# Mutating an antibody Fv against ATG10

The site on the ubiquitin-like-conjugating enzyme ATG10 sets an acidic loop beside helices bearing aromatic side chains. A binder must cover nonpolar surface while compensating nearby carboxylates and backbone groups for the water they lose. All structures and binding outcomes here are computational estimates, and none has been measured.

Target sequence: MKFSEEKFNHDLVEFVRKYNTSHDDNFKLILAPENPSALQSRTHSAELRTFLPLNSTPCVRLLSIVYNKIYGCPQLFFNFYSENGQLIVIDKIRQALMTPDNENFWSFISQNEHPDKGIAFYNIHPCKTVEFFDELEENVDSNTILYWLSVFGAFLGLNLEAIAS

Starting Fv: VH: QVQLQQPGAELVKPGASVKLSCKASGYTFTSYYMNWVKQRPGQGLEWIGNINPKDGKTNYNEKFKRKATLTVDTSSSTAYMQLSSLTSDDSAVYYCVRIRGFVGGSAYWGQGTLVTVSA VL: DIVMTQAAPSVSVTPGESVSISCRSSKSEDPFLLFLGLYWFLQRPGQSPQLLIYRASKRASGVPDRFSGSGSGTAFTLRISRVEAEDVGVYYCLQGHKKLYTFGAGTKLELK

This is the structural model for those sequences.
């Protein structure tokens, strides 16, 4: 299944609204310009900062949802930062969060330049997102961001059960 | 409530064809694939194939590709499976089943249709 | 096509004890999709199958927490703790991959 930019924008706005109504931490929705230049994004993005412990150590988890034009799908970028602002390396994140149930997700993580922030973020390879949508045994007429994050956000501690109906 | 209604039994002659029905209710029929499963008496489950009711596209187990034909009638929310050139090996219970497994897990099974190929 | 192997055709267990049932996929190149597409079903005598586990490890609604699933690579396990009389039946794994599905041959659970 391939997302249009318009569908992505619509579903992201709806998802952010539902999430923020049901949770104490809130996505910041970043709207695309109405008349974007050739270098500006035509798609919205959203980011979520969450304060949480990682192996009993206070950390900030930053999630960023963007559209990947090459693959035609959403892409999840993430970083964890210590309380002094240092990037926590993937091996430490994995060590703290890996369970037998999420083991396969950790092999798909790479580090790439974030399209809007211009710095390195961890992310899940977009080919895995395309594979996921190609495997669905339902025609998703509802919010596709919710479907996607229910699978791809869980290994990072994102819990969407309150809005998964 | 999601329900899949199947006739209880069909008695058919060798060499004939039979068309089994599965009437869906309690959900949007075109939103989910419909799967078909065979079970011979005292034996295990075999997946036959599925169909996407939205566009009619089908996927088959290679073993059944020349035996089974899957169709839908969206106006009546009914899925069909035609079995051709029946032999005694085709005597079995045939289930329709709607499976959802990525966002929330559920499976709704019909009661099954017992097909008996006459001896 | 994928072949799903349940090596044990039956297991016997004393009520209140725990048991594990194994399932292995013949396909190894897509472990992420294999994990996401793995299901466990229970068929009690005279009944239609019931979904227990989806995505290898997630319990379907209404399934007791004494049922759990796990997997690594191509190997998958259903664990049943504190086995009860109602757990008697045949357990099937089901692998979905690229819109095609394959059942294992089943493992019958019996009480001692």
């Amino acid at each position: 299944m391939k997302f249009s930019e318009e569908k992505f924008n619509h579903d992201l706005v709806e998802f952010v609204r539902k999430y923020n109504t049901s949770h104490d931490d809130n996505f910041k929705l970043i709207l695309a310009p109405e008349n974007p230049s050739a270098l500006q994004s035509r798609t919205h993005s959203a980011e979520l900062r969450t304060f949480l412990p990682l192996n009993s150590t206070p950390c900030v988890r930053l999630l960023s949802i963007v559209y990947n034009k090459i693959y035609g799908c959403p892409q999840l970028f993430f970083n964890f930062y210590s309380e002094n602002g240092q990037l926590i390396v993937i091996d430490k994140i994995r060590q703290a969060l890996m369970t037998p149930d999420n083991e396969n997700f950790w092999s798909f993580i790479s580090q790439n330049e974030h399209p809007d922030k211009g710095i390195a973020f961890y992310n899940i390879h977009p080919c895995k997102t395309v594979e996921f949508f190609d495997e669905l045994e339902e025609n998703v007429d509802s919010n596709t961001i919710l479907y996607w994050l229910s699978v791809f956000g869980a290994f990072l501690g994102l819990n969407l059960e309150a809005i998964a109906s | 409530q999601v329900q899949l209604q199947q006739p209880g039994a069909e008695l058919v002659k060798p060499g004939a064809s039979v068309k089994l029905s599965c009437k869906a209710s309690g959900y949007t029929f075109t939103s989910y694939y419909m799967n078909w499963v065979k079970q011979r008496p005292g034996q295990g489950l075999e997946w036959i194939g599925n169909i996407n009711p939205k566009d009619g596209k089908t996927n088959y187990n290679e073993k059944f590709k020349r035996k089974a034909t899957l169709t839908v009638d969206t106006s009546s929310s009914t899925a069909y499976m035609q079995l051709s050139s029946l032999t005694s090996d085709d005597s079995a219970v045939y289930y329709c089943v709607r499976i959802r497994g990525f966002v929330g897990g559920s499976a709704y099974w019909g009661q099954g249709t017992l097909v008996t190929v006459s001896a | 096509d994928i072949v799903m192997t349940q090596a044990a055709p039956s297991v016997s267990v004393t009520p209140g004890e725990s048991v594990s049932i194994s399932c292995r996929s013949s396909k190894s190149e897509d472990p992420f999709l294999l994990f996401l597409g793995l299901y466990w079903f229970l068929q009690r005598p005279g009944q239609s199958p019931q979904l227990l586990i989806y995505r290898a490890s997630k319990r379907a609604s209404g399934v007791p927490d004494r049922f759990s699933g796990s997997g690594s690579g191509t190997a998958f396990t259903l664990r049943i703790s504190r086995v009860e009389a109602e757990d008697v039946g045949v357990y099937y794994c089901l692998q979905g991959h690229k819109k095609l599905y394959t059942f294992g041959a089943g493992t019958k659970l019996e009480l001692k």

Numbering is sequential along each chain rather than by an antibody scheme. Binder residues carry the prefix VH or VL, and unprefixed residues belong to the target.

## 1. VH K54E + VH R100N + VL F35L

VH K54 in CDR-H2 lies against N139 and forms a salt bridge with D141. VH R100 in CDR-H3 pairs with E138 and hydrogen-bonds to Y147, while VL F35 in CDR-L1 rests on D101. The variant bearing these mutations is predicted to underperform the starting design by a wide margin and is dropped.

VH E54 puts negative charge beside D141, and VH N100 and VL L35 only graze their partners. Trading salt bridges for repulsion probably contributes, although no mutation is isolated.

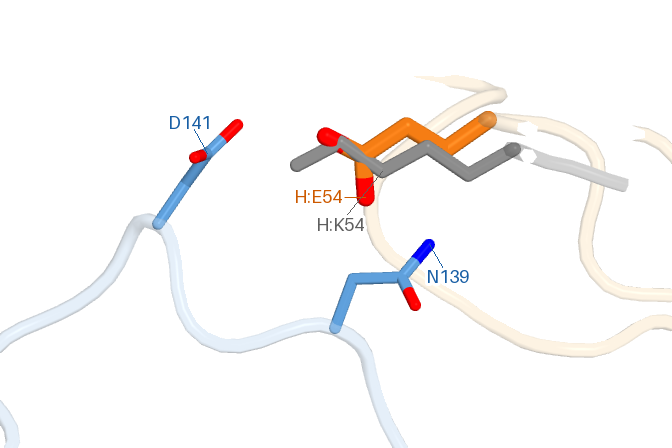
VH K54E near N139 and D141, with the old side chain gray, the new one orange and target residues blue. Throughout, dashed lines are the polar contacts of just the one model drawn; the discussion ignores those that don't recur across predictions.

## 2. VH Y32W + VH Y33G + VL F32M

In CDR-H1, VH Y32 contacts E138, and VH Y33 meets E137 through packing and a backbone hydrogen bond. VL F32 in CDR-L1 sits against F105, F108 and F152. When these mutations are introduced into the starting design, predicted binding declines, so they are discarded.

VH W32 moves to N139, VH G33 makes no lasting contact, and neighboring hydrogen bonds to N139 disappear. VL M32 misses F105. A loosened CDR-H1 and reduced aromatic packing are both plausible causes.

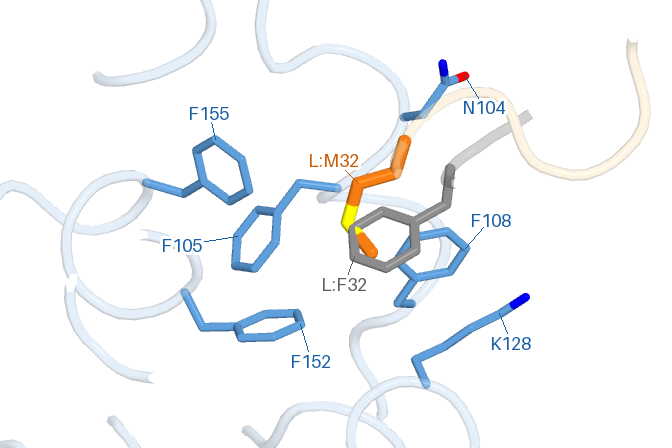
VL F32M with target residues including F105, F108 and F152.

## 3. VH N35F + VL H97Y

VH N35 in CDR-H1 hydrogen-bonds to E137, and VL H97 in CDR-L3 skims E135. With both mutations in the binder, computed affinity rises, and this variant becomes the best design so far.

VH F35 lies against E137 without a hydrogen bond, and VL Y97 remains marginal. VH S31 gains a hydrogen bond to D141, but VL K99 loses one to L136 and VL D30 approaches the like-charged E131. These contacts do not clearly explain the gain.

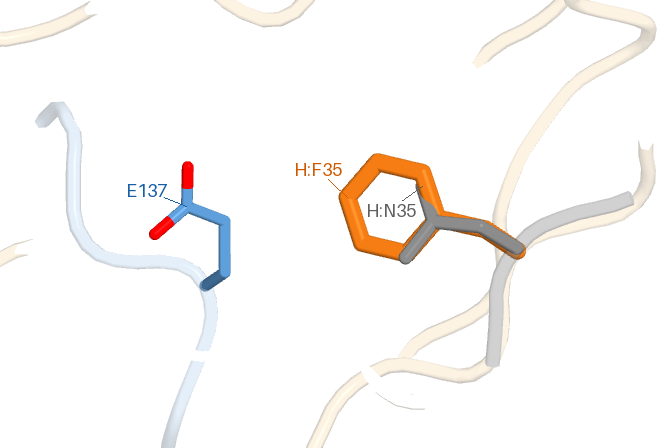
VH N35F beside E137.

## 4. VH F35N + VH R100N

VH F35 rests on E137, and VH R100 forms a salt bridge with E138. With asparagine at both positions, the binder is predicted to bind less readily than the best design so far, which is retained.

Neither asparagine holds a target contact. Losing a positive partner for the acidic loop is a likely cost, though it cannot be separated from the reversion at VH position 35.

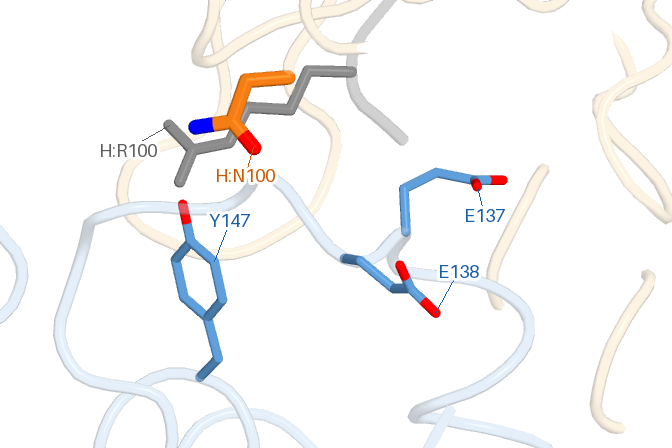
VH R100N with E137, E138 and Y147.

## 5. VH Y33H + VL D30K + VL K58R

VH Y33 contacts E137 and E138 and bonds to the E137 backbone. VL D30 in CDR-L1 lies near E131, while VL K58 in CDR-L2 has no consistent partner. The combination is expected to weaken binding greatly and is not kept.

The Fv shifts on the target. VH H33 bonds to N139, the backbone bonds from VH T30 and VH S31 to that residue vanish, and neither new VL side chain engages firmly. Disruption of CDR-H1 may outweigh any relief of repulsion at E131.

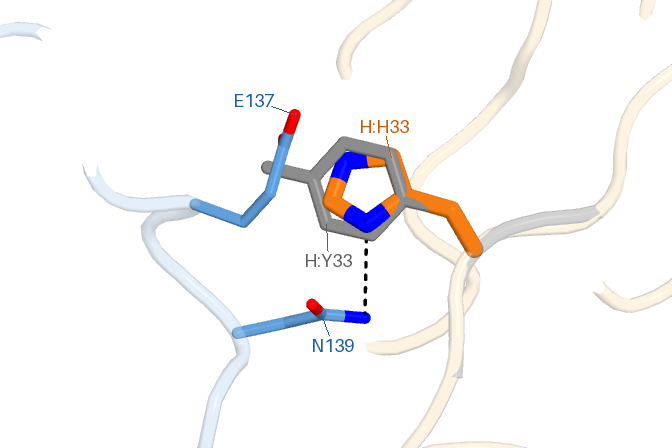
VH Y33H near E137 and N139, with the old binder superimposed on the new pose.

## 6. VH N52S + VH K54L + VL S57R

In CDR-H2, VH N52 hydrogen-bonds to N139 and VH K54 leans on it. VL S57 in CDR-L2 brushes D101. The variant bearing these mutations falls far below the best design so far in the prediction and is set aside.

VH S52 keeps the hydrogen bond, VH L54 touches N139 and V140, and VL R57 gains a salt bridge with D101, although VH F35 leaves E137. The contacts explain so large a decline poorly. Removing positive charge near the acidic loop is one possible cause.

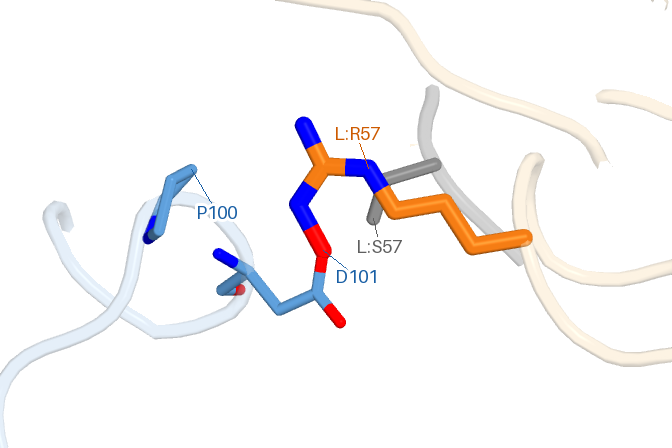
VL S57R beside P100 and D101.

## 7. VL F35Y

VL F35 lies against D101. When tyrosine is introduced here, predicted binding holds about steady, and the best design so far is unchanged.

VL Y35 preserves the packing and adds a hydrogen bond to D101. That bond may merely repay the cost of removing water from the hydroxyl and carboxylate.

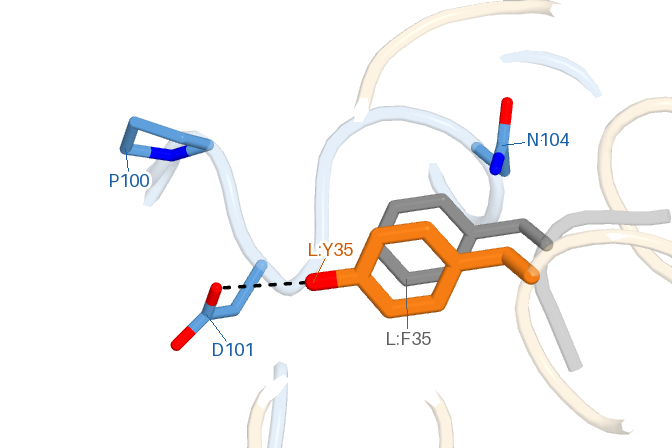
VL F35Y with P100, D101 and N104.

## 8. VH Y32N + VL L33N

VH Y32 rests on E138, and VL L33 in CDR-L1 now contacts E131. Putting asparagine at both positions lowers computed affinity, and the variant is dropped.

Both asparagines make only glancing contact, and VH F102 loses E135. Small polar side chains probably cannot replace the surface that tyrosine and leucine supply, even against charged partners.

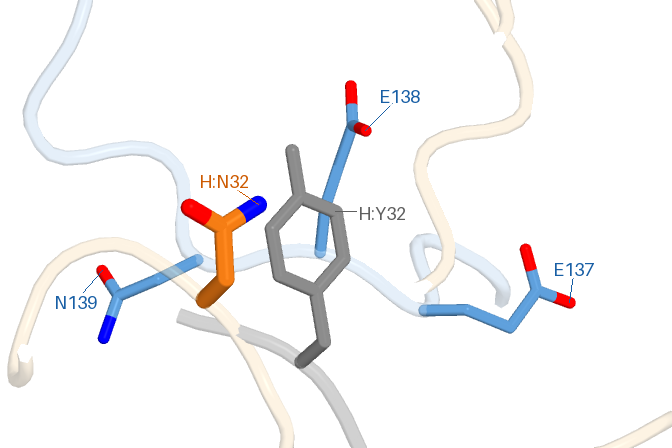
VH Y32N alongside E137, E138 and N139.

## 9. VH F102L + VL R55Q

VH F102 in CDR-H3 spans F132, E135, L136 and E137, while VL R55 in CDR-L2 touches V151. So mutated, the binder is predicted to bind much as before, and neither change is adopted.

VH L102 retains E135 and L136, VL Q55 disengages, and VH V103 picks up F132. This neighbor may compensate for the missing ring, and the arginine contact appears dispensable.

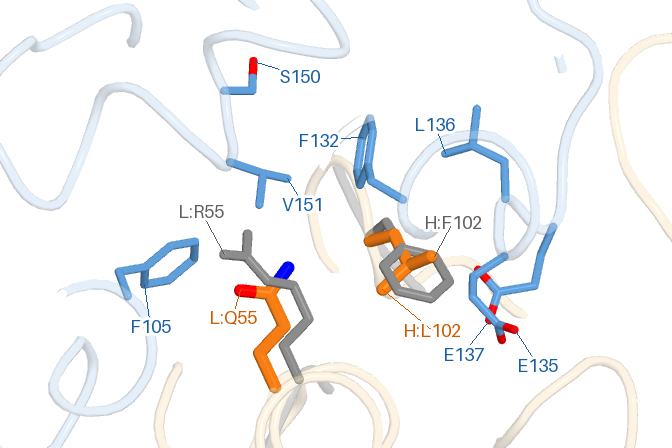
VH F102L + VL R55Q with target residues including F132, E135, L136 and V151.

## 10. VH F35Y

VH F35 sits against E137. Adding a hydroxyl to its ring is expected to leave binding essentially as it is, so phenylalanine stays.

VH Y35 hydrogen-bonds to E137, but the bonds from VH Y33 to the E137 backbone and from VH S31 to D141 are lost. The polar gains and losses appear to cancel.

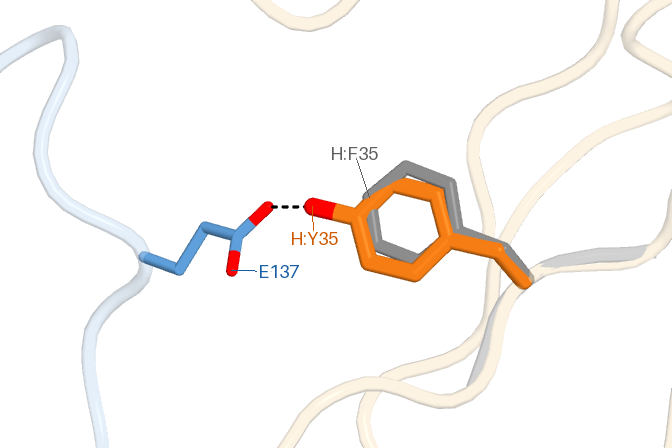
VH F35Y beside E137, with the old binder superimposed on the new pose.

## 11. VH G101Q

VH G101 in CDR-H3 hydrogen-bonds to E137 through its own backbone. The variant bearing glutamine is predicted to outperform the best design so far and replaces it.

VH Q101 bonds to the backbone of E135 and E137 and lies along L136 and E137. VH N50 also bonds to E137, while some CDR-H1 contacts lapse. The gain belongs to this single mutation, probably because its amide reaches main-chain groups while its methylenes add packing.

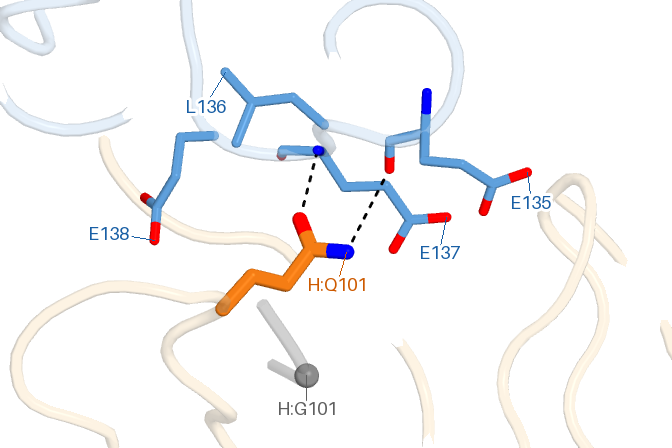
VH G101Q with E135, L136, E137 and E138.

## 12. VH S31A + VL K99R + VL Y101T

VH S31 in CDR-H1 grazes E138 and N139. In CDR-L3, VL K99 bonds to the D134 backbone and flanks E137, while VL Y101 both touches and hydrogen-bonds to E137. When these mutations enter the best design so far, predicted binding declines steeply, and they are rejected.

VL R99 forms a salt bridge with E137, but VL T101 and VH A31 lose touch with the target, and VL K98 no longer bonds to E135. The new ion pair seemingly cannot replace the surrounding network.

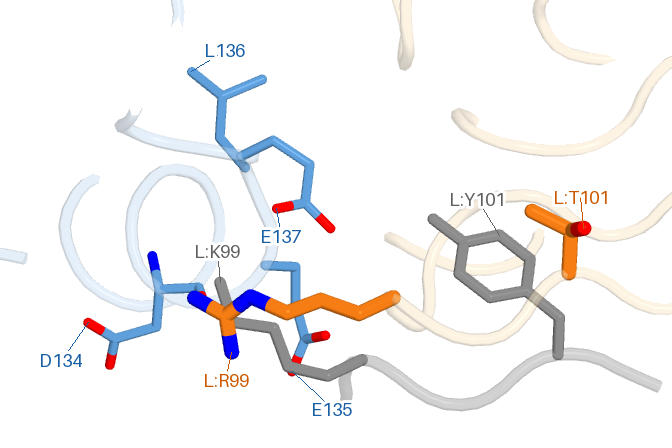
VL K99R + VL Y101T with D134, E135, L136 and E137.

## 13. VH R100T + VL K99G

VH R100 here hydrogen-bonds to Y147 and the A164 backbone, and VL K99 engages D134 and E137. With both shortened, the binder is predicted to bind far less readily, so the originals remain.

The pose changes, with VH T100 bonding to N139 and the VL G99 backbone to that of E135. VH Y32, VH N50 and VH Q101 each lose a loop contact. The long cationic side chains may help hold the acidic loop in register.

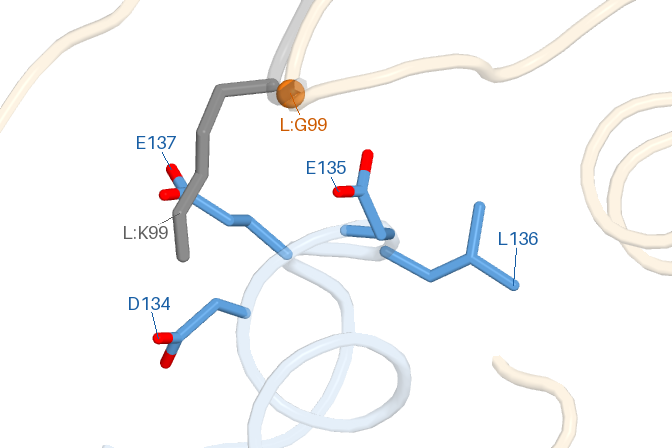
VL K99G near D134, E135, L136 and E137.

## 14. VH F35N + VL L33M + VL F35M

VH F35 by now scarcely reaches E137, while VL L33 contacts E135 and VL F35 contacts D101. With these mutations in place, computed affinity rises, making this the best design so far.

VL M33 extends across K128, F132 and E135, whereas VL M35 only brushes D101 and VH N35 has no stable partner. VL D30 gains a salt bridge with K128, VL P31 meets N104, and VL F32 reaches F155, although VH K54 loses its salt bridge with D141. Closer seating of CDR-L1 on the helices is a likely reason, but no single mutation can take the credit.

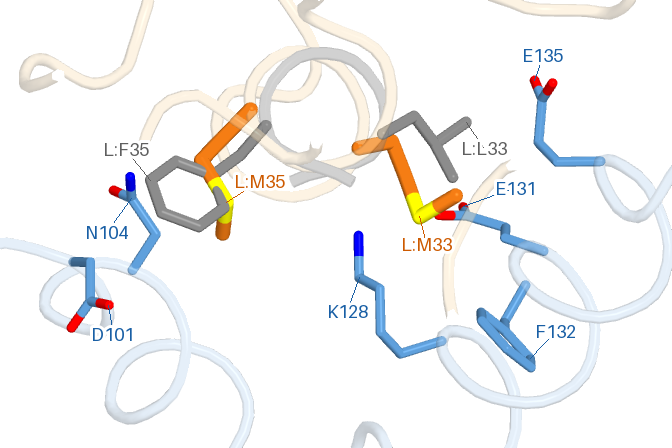
VL L33M + VL F35M with target residues including D101, K128, F132 and E135.

## 15. VH R100T + VH F102Y + VL M35F

VH R100 pairs with E138, VH F102 lies against F132, L136 and Y147, and VL M35 skims D101. These mutations are expected to weaken binding sharply and are not carried forward.

VH T100 touches E138 without a salt bridge. VH Y102 adds V151 and VL F35 settles on D101, but VL M33 loses K128 and VL L36 loses F132. The missing charge, perhaps with a disturbed CDR-L1, could account for the decline.

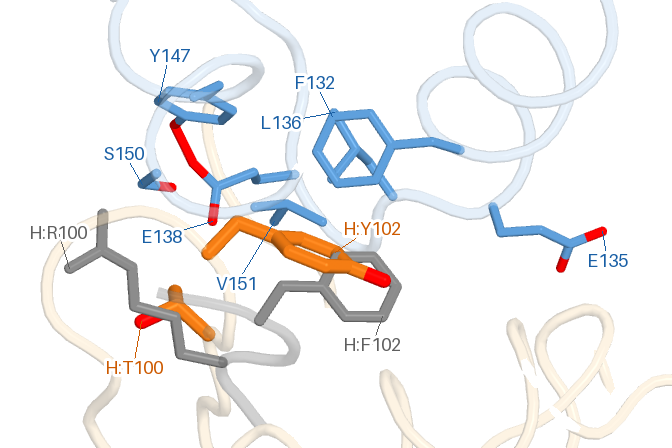
VH R100T + VH F102Y with target residues including F132, E138, Y147 and V151.

## 16. VH Y33W + VH V103I

VH Y33 rests on E137, and VH V103 in CDR-H3 on Y147 and S150. The variant bearing both larger residues is predicted to underperform the best design so far and is discarded.

Both positions keep their partners and VH I103 adds A164, but VL L36 separates from F132. Extra bulk may disturb the fit, though the contacts offer no firm explanation.

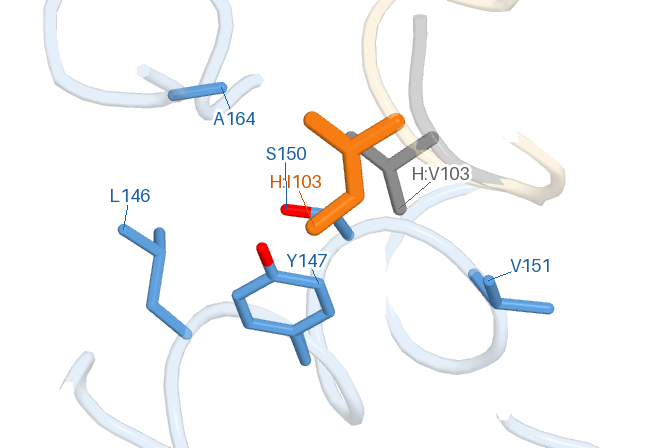
VH V103I with target residues including Y147, S150 and A164.

## The final design and what the target favors

The overall best design carries VH G101Q + VL L33M + VL F35M + VL H97Y, with VH position 35 back at asparagine. It is predicted to bind far better than the starting Fv, and its interface is modelled with confidence.

Final Fv: VH: QVQLQQPGAELVKPGASVKLSCKASGYTFTSYYMNWVKQRPGQGLEWIGNINPKDGKTNYNEKFKRKATLTVDTSSSTAYMQLSSLTSDDSAVYYCVRIRQFVGGSAYWGQGTLVTVSA VL: DIVMTQAAPSVSVTPGESVSISCRSSKSEDPFMLMLGLYWFLQRPGQSPQLLIYRASKRASGVPDRFSGSGSGTAFTLRISRVEAEDVGVYYCLQGYKKLYTFGAGTKLELK

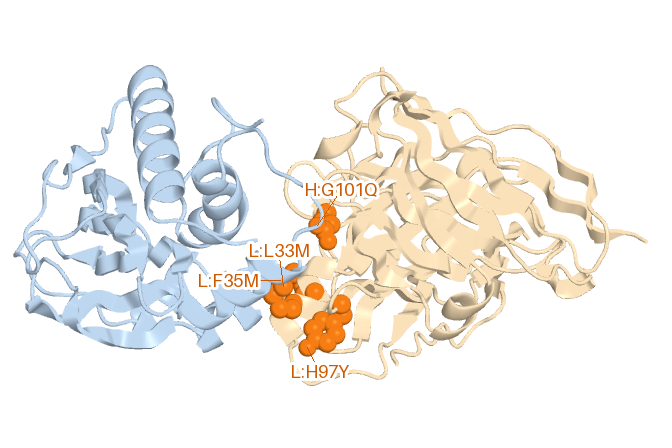
The final complex, with the target pale blue, the binder pale orange and side chains that differ from the start as orange spheres.

Along the target's acidic stretch, the predictions favor long side chains that donate hydrogen bonds or carry positive charge. Glutamine at VH position 101, reaching the target backbone, has the clearest support. VH R100, VH K54 and VL K99 appear worth keeping, since every variant replacing one fares worse, although none is changed alone. The same holds for VH Y32, VH Y33 and VL Y101, whose rings line E137 and E138. VH N50 and VH N52 add amide hydrogen bonds to E137 and N139.

Over the helices, the predictions favor nonpolar coverage: an aromatic VL F32 among the target phenylalanines, flexible VL M33 together with VL M35, and hydrophobic VH F102 and VH V103 near F132 and Y147. Leucine appears tolerated at VH position 102.

The predictions disfavor combinations that put negative charge beside D141, strip the cations facing the loop, or shrink or enlarge the interface tyrosines. An added hydrogen bond or salt bridge does not by itself ensure better predicted binding, and has to be weighed against the contacts it displaces.